# Shaping a minibinder for signal peptidase I

The binder covers a surface of signal peptidase I from Chloroflexota that spans a helical stretch, neighbouring strands and the end of the chain. Hydrophobic side chains mingle there with polar and positively charged ones. Every structure and binding outcome here is computed, not measured.

Target: MLNFQSLIIPFIKNFINILFFRKKYMIFKISEIHSNSMEPNFHEGNYYIVKKNSDTKKIKRFDVLVYFCKIHNLNHIKRVIGLPNEKLLFKGKEFFIDNKFIKTFSISDSIRLEFEIDNNSLFLLSDNLSLFGKSCDSIKNGPIEKENIIGFII

Starting 91-residue binder: MKLFLVGQHSITPEGQKIFILAFVLEDENGEPDPLGVAQVNLEEKENVVENFKEFSELVKEEMKDMSEEERAEFLEQLAKEFPKQIEKILN

Backbone model:
């Protein structure tokens, strides 16, 4: 065993790590196409680091993801609200999952909407709730399939 | 073409506090691409500056096919952003 290896290995490791992490990430710019859809948490003109999707990623409620929208043939950014096999209820401002109260949304008190999410899909909303059902969200277009996920905002 | 830095704090699945630093090239179509990405373990801060020097040398090699204007913009952005990224890492 050579002491020389203890001097070379850290240098090679740093180089490999930089190239390795380069492939694990992408950069997402919130452009004018996305406008204010993720306000107040994400802003037009800003760049965000996205960790590319992987088979080992465990998707959590309220993760922010980037997915390919087949309807508009471009990438969108949205928040995960519903997970696979869940039953969602929007009853006025109250939001329920499988009959359990989760949180209040600043939406119309007259709303009553129910959704069932299959085992391979996610239910997505824009953070800007003035766009509830008006943006390319799961209210308007239904849940999205996991295969269309590109990555997750870190 | 535009070169700049993006940095964000994060946590690994194992719970380690990290900082992800990306050197980004944005092409004329507005598409950003990471030329290089460093993951810095914030629990081992003493080598942060040295890691950035090594990272910048690798990014310079990627830049050798760039115009002088692109390289000048990168150097200007680095001078503006490097103190900010160090402050983010230390806080």
């Amino acid at each position: 065993m050579l002491n020389f290896q203890s001097l070379i290995i850290p240098f090679i490791k740093n180089f490999i790590n930089i190239l390795f992490f380069r492939k694990k990430y992408m950069i997402f710019k919130i452009s004018e196409i996305h406008s204010n859809s993720m306000e107040p948490n994400f802003h037009e003109g800003n760049y965000y680091i996205v960790k590319k999707n992987s088979d080992t990623k465990k998707i959590k409620r309220f993760d922010v993801l980037v997915y390919f929208c087949k309807i508009h043939n471009l990438n969108h950014i949205k928040r995960v609200i519903g997970l696979p096999n869940e039953k969602l209820l929007f009853k006025g401002k109250e939001f329920f999952i499988d009959n359990k109260f989760i949180k209040t949304f600043s939406i119309s008190d007259s709303i009553r909407l129910e959704f069932e999410i299959d085992n391979n899909s996610l239910f997505l909303l824009s953070d800007n709730l003035s766009l509830f059902g008006k943006s390319c969200d799961s209210i308007k277009n239904g849940p999205i399939e996991k295969e269309n996920i590109i990555g997750f905002i870190i | 073409m535009k070169l700049f830095l993006v940095g964000q704090h994060s946590i690994t699945p194992e719970g380690q506090k990290i900082f992800i630093l990306a050197f980004v090239l944005e092409d004329e179509n507005g598409e950003p691409d990471p030329l290089g990405v460093a993951q810095v373990n914030l629990e081992e801060k003493e080598n942060v500056v040295e890691n950035f020097k090594e990272f910048s040398e690798l990014v310079k090699e990627e830049m050798k096919d760039m115009s002088e204007e692109e390289r000048a913009e990168f150097l200007e952005q680095l001078a503006k952003e490097f103190p900010k990224q160090i402050e983010k890492i230390l806080n």

Each design edits the binder and is compared with the parent, the best design so far.

## Design 1

Are Q to E at position 39 and L to K at 90 bad news for binding? No, the prediction is good news. On strand 3, E39 still packs against target F21 and adds a hydrogen bond to Y25, whose hydroxyl suits a carboxylate. Position 90, in helix 2, makes no lasting contact. The bond may explain the gain, though neither edit is tested alone. Both carry forward.

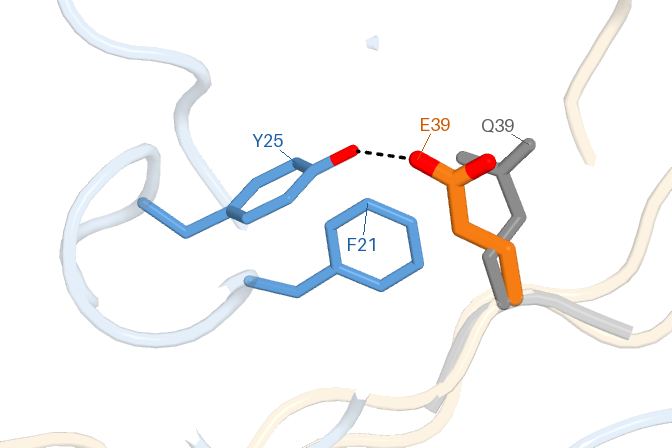
Q to E at 39 beside target F21 and Y25, with the old side chain gray, the new orange and the target blue. Each close-up shows one of several predicted models, with close polar atoms joined by dashes; the discussion ignores those that don't recur across predictions.

## Design 2

Would P to I at position 32, P to G at 34, L to A at 35 and F to I at 82 compromise the binder's hold? Yes, the modelled hold weakens. Along strand 3, position 32 loses target I27, 34 loses M26 and I27, and 35 loses a backbone hydrogen bond to R22. Position 82 stays off the interface. Removing rigid prolines may loosen the strand, and binder Q8 also slips off target I49. The parent stays.

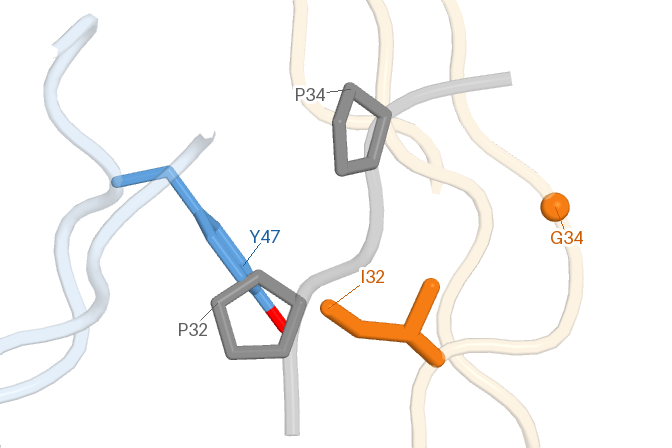
P to I at 32 and P to G at 34, with target Y47.

## Design 3

Does binding survive P to A at position 34, E to D at 39, F to H at 52 and E to L at 54 intact? No, it is predicted to weaken. A34 loses target M26, and D39, perhaps too short, loses the hydrogen bond to Y25. In helix 1, H52 makes no steady contact, while L54 gains target F11, N14, F15 and I18, apparently without compensating. The edits are dropped.

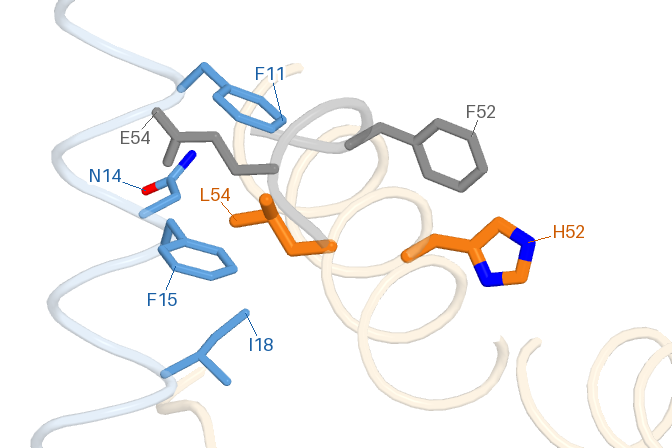
E to L at 54 and F to H at 52, with target F11, N14, F15 and I18.

## Design 4

Is complex formation favoured or disfavoured by I to V at position 20? Favoured, in the model. This strand 2 residue keeps target I49 and I154 and now also meets Y25. The binder shifts, bringing its Q8 against target I154 and its E39 against Y25. A smaller hydrophobic side chain may let the sheet settle better. V20 is kept.

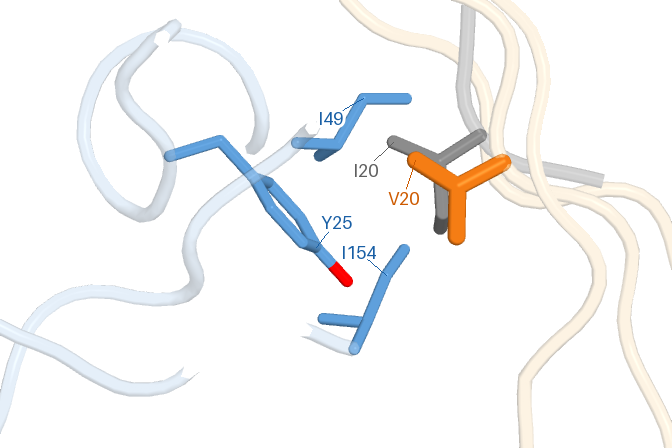
I to V at 20 among target Y25, I49 and I154.

## Design 5

True or false: with F to K at position 4, Q to A at 8, E to G at 39 and E to K at 54, the variant binds less tightly than the parent? True, and the predicted loss is large. No reliable pose emerges. In the parent, F4 packs on target Y47, while Q8, E39 and E54 hydrogen-bond to the I49 backbone, Y25 and N14 respectively. Replacing them together probably removes too much support. The parent stays.

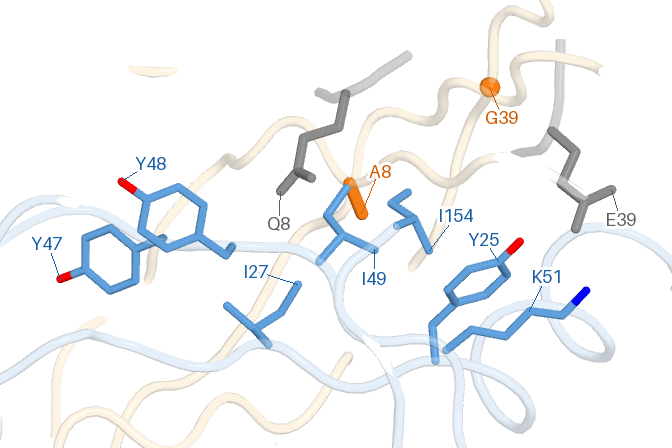
Q to A at 8 and E to G at 39, overlaid on the parent's pose, with target residues including Y25, I49 and I154.

## Design 6

Gain, loss or no change from P to E at position 13 and L to Q at 58? Essentially no predicted change. Loop position 13 trades a glancing touch on target K51 for equally faint ones on T56 and K57. In helix 1, Q58 keeps target F15 and adds I18, suggesting tolerance for a polar side chain. Neither edit is kept.

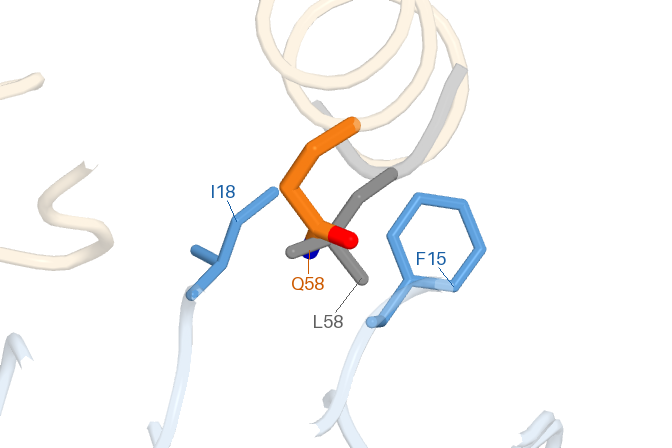
L to Q at 58 beside target F15 and I18.

## Design 7

Do F to M at position 4 and P to Q at 34 spell bad news for binding? Yes, very bad news in the model. M4 still meets target Y47, though without an aromatic ring. Q34 keeps I27 and adds a backbone hydrogen bond to R22. However, the pose shifts and binder Q8 loses target Y48 and I49, including its hydrogen bond, a plausible cause. The parent stays.

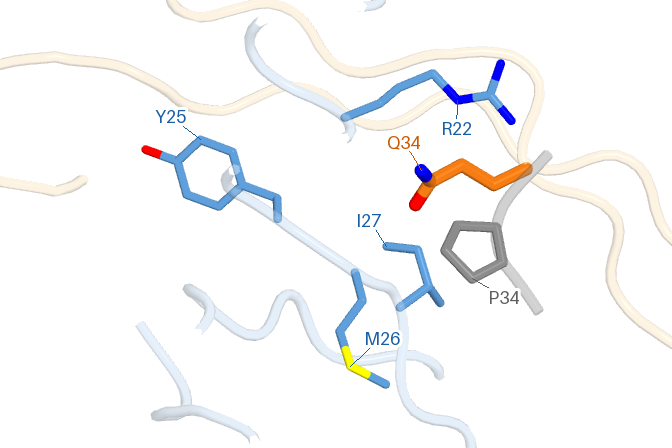
P to Q at 34 near target R22, Y25, M26 and I27.

## Design 8

Would V to F at position 40, V to Y at 48, N to I at 51 and E to A at 62 loosen the hold? Unlikely; it is predicted to tighten. Position 40 lies on strand 3 and the others in helix 1. None of the new residues steadily touches the target, and N51 only grazed target I18, so contacts do not explain the gain. All four carry forward.

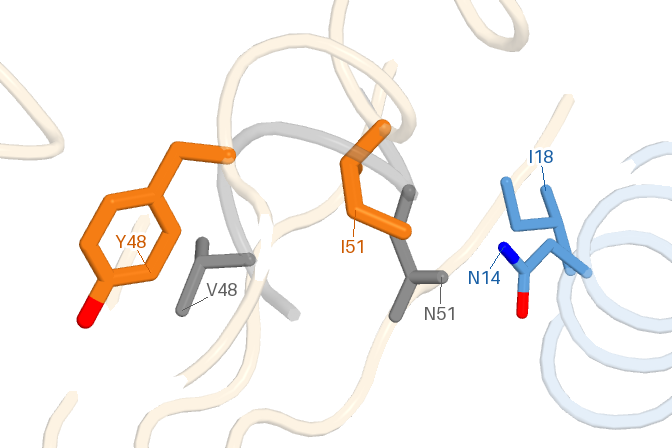
N to I at 51 and V to Y at 48, with target N14 and I18.

## Design 9

Does binding come through V to F at position 6, P to F at 32, L to R at 35 and E to S at 54 intact? No, the model predicts a steep loss and finds no dependable pose. Binder V6 and P32 fit against target Y47 and its hydrophobic neighbours, where phenylalanines may be too bulky. R35 could repel target R22, and S54 may fall short of N14. The edits are dropped.

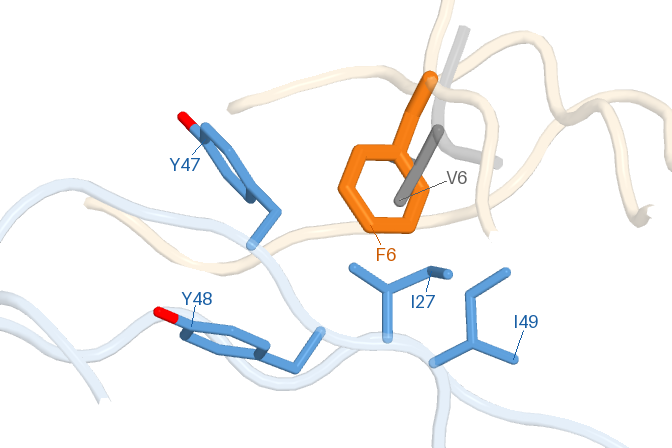
V to F at 6, overlaid on the parent's pose, with target I27, Y47, Y48 and I49.

## Design 10

Do P to I at position 34 and F to M at 74 favour or disfavour the complex? Neither; predicted binding is about the same. I34 spreads beyond target I27 to R22, Y25 and M26, but binder P32 loses target Y47, perhaps offsetting this. Position 74, in helix 2, stays off the interface. The parent remains.

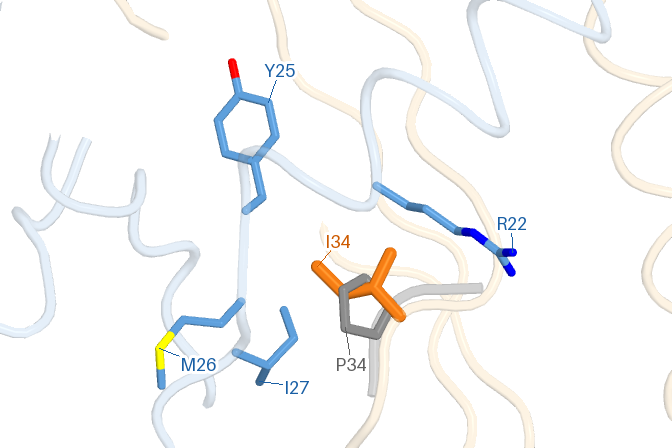
P to I at 34 against target R22, Y25, M26 and I27.

## Design 11

True or false: P to W at position 32, G to V at 36, V to Y at 37 and E to Q at 54 weaken binding? True, by a wide predicted margin. W32 leaves target Y47 for F21 and M26, V36 only brushes the target helix, and Y37 loses the backbone hydrogen bond to I18. Q54 loses contact, and binder E26 loses its salt bridge to target K29. Extra bulk probably displaces strand 3. The parent stays.

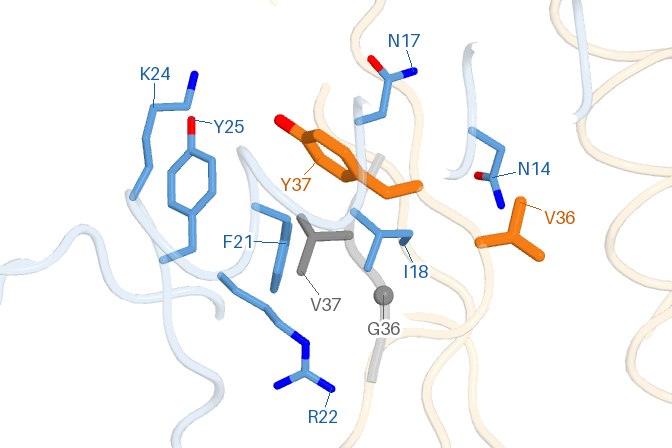
V to Y at 37 and G to V at 36, with target residues including N17, I18 and F21.

## Design 12

Gain, loss or no change from E to N at position 26, E to I at 39, E to L at 54 and F to I at 55? A large predicted loss. On strand 2, N26 loses the salt bridge to target K29 and the hydrogen bond to Y47. I39 and L54 still pack but cannot hydrogen-bond to Y25 and N14, and I55 scarcely reaches I18. Hydrophobic contact seems a poor substitute for these polar pairings. Nothing is kept.

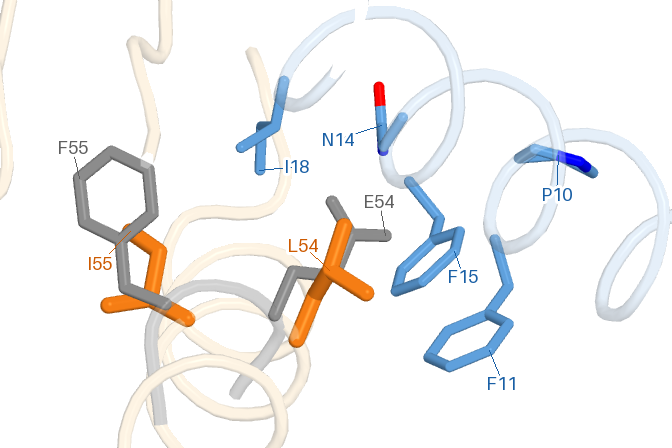
E to L at 54 and F to I at 55, with target residues including F11, N14 and I18.

## Design 13

Are S to D at position 10 and F to M at 74 bad news? No, the prediction is neither good nor bad. On strand 1, D10 packs against target I154 as serine did, and M74 remains out of contact. Binder Q8 adds a hydrogen bond to the target I154 backbone, and binder E39 a salt bridge to K24, without evident benefit. The parent stays.

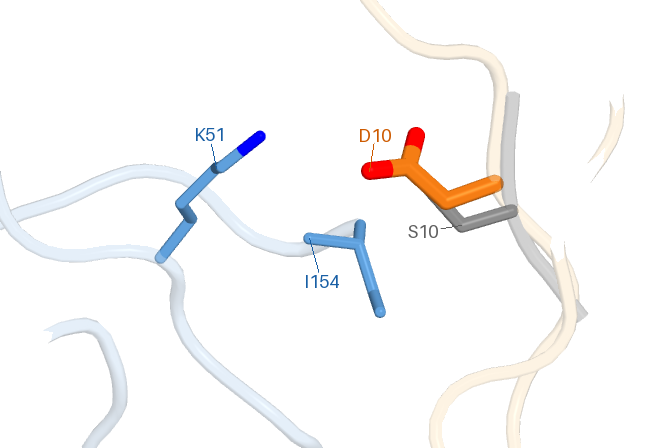
S to D at 10 near target K51 and I154.

## Design 14

Would S to D at position 10, P to E at 13, P to I at 34 and E to Y at 54 compromise the hold? Unlikely; the modelled hold tightens. D10 keeps target I154, E13 forms a salt bridge with K57, and I34 again packs broadly. Y54 keeps the hydrogen bond to target N14 while packing on F11, F15 and I18, a good use of a ring with a polar tip. The first three edits each appeared in neutral designs, so Y54 or the combination may be responsible. All carry forward.

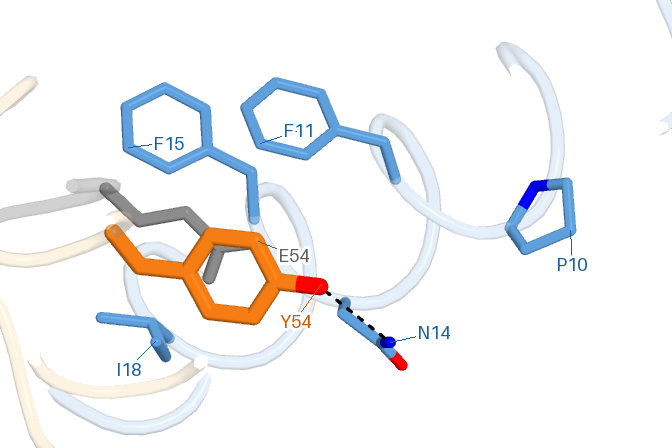
E to Y at 54 beside target F11, N14, F15 and I18.

## Design 15

Does binding survive Q to E at position 85 intact? No, it is predicted to weaken. This helix 2 position has no steady target contact before or after, yet binder Y54 loses target F15 and I18, and binder L58 loses F15. The effect appears indirect, and its cause is unclear. The edit is dropped.

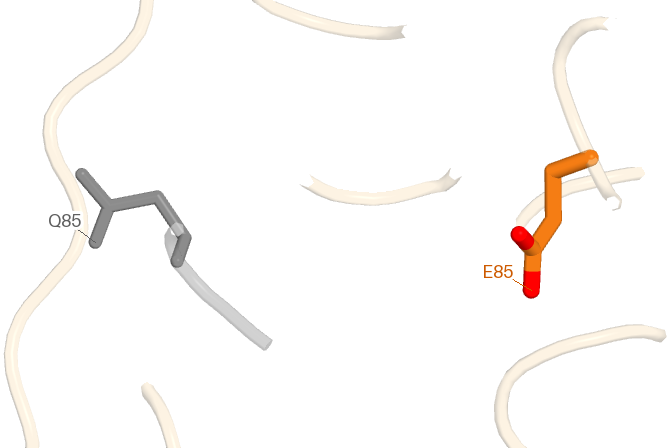
Q to E at 85, with no target residue close enough to draw.

## What this target wants

Design 14 is the best overall, with far better predicted binding than the start and a confidently modelled interface.

Its sequence: MKLFLVGQHDITEEGQKIFVLAFVLEDENGEPDILGVAEFNLEEKENYVEIFKYFSELVKEAMKDMSEEERAEFLEQLAKEFPKQIEKIKN

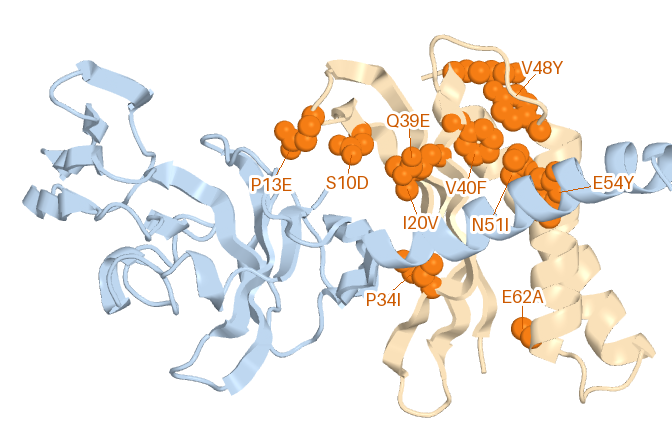
The final complex, with the target pale blue, the binder pale orange and side chains changed from the start as orange spheres.

The predictions favour compact hydrophobic residues at binder positions 6, 20, 32, 34 and 37, covering target F21, Y25, I27, Y47 and I49. Aromatics suit the flanks: binder F4 on target Y47, and binder Y54 and F55 against the target helix.

They also favour well-placed polar partners: binder Q8 for the backbone of target I49 and I154, E26 for K29 and Y47, E39 for K24 and Y25, and possibly E13 for K57.

They argue against large rings at binder positions 6, 32 and 37, and against shortening or removing the polar groups at 8, 26 and 39, although that evidence comes from combined edits. More contact alone does not ensure better predicted binding, and positions away from the interface can move it either way.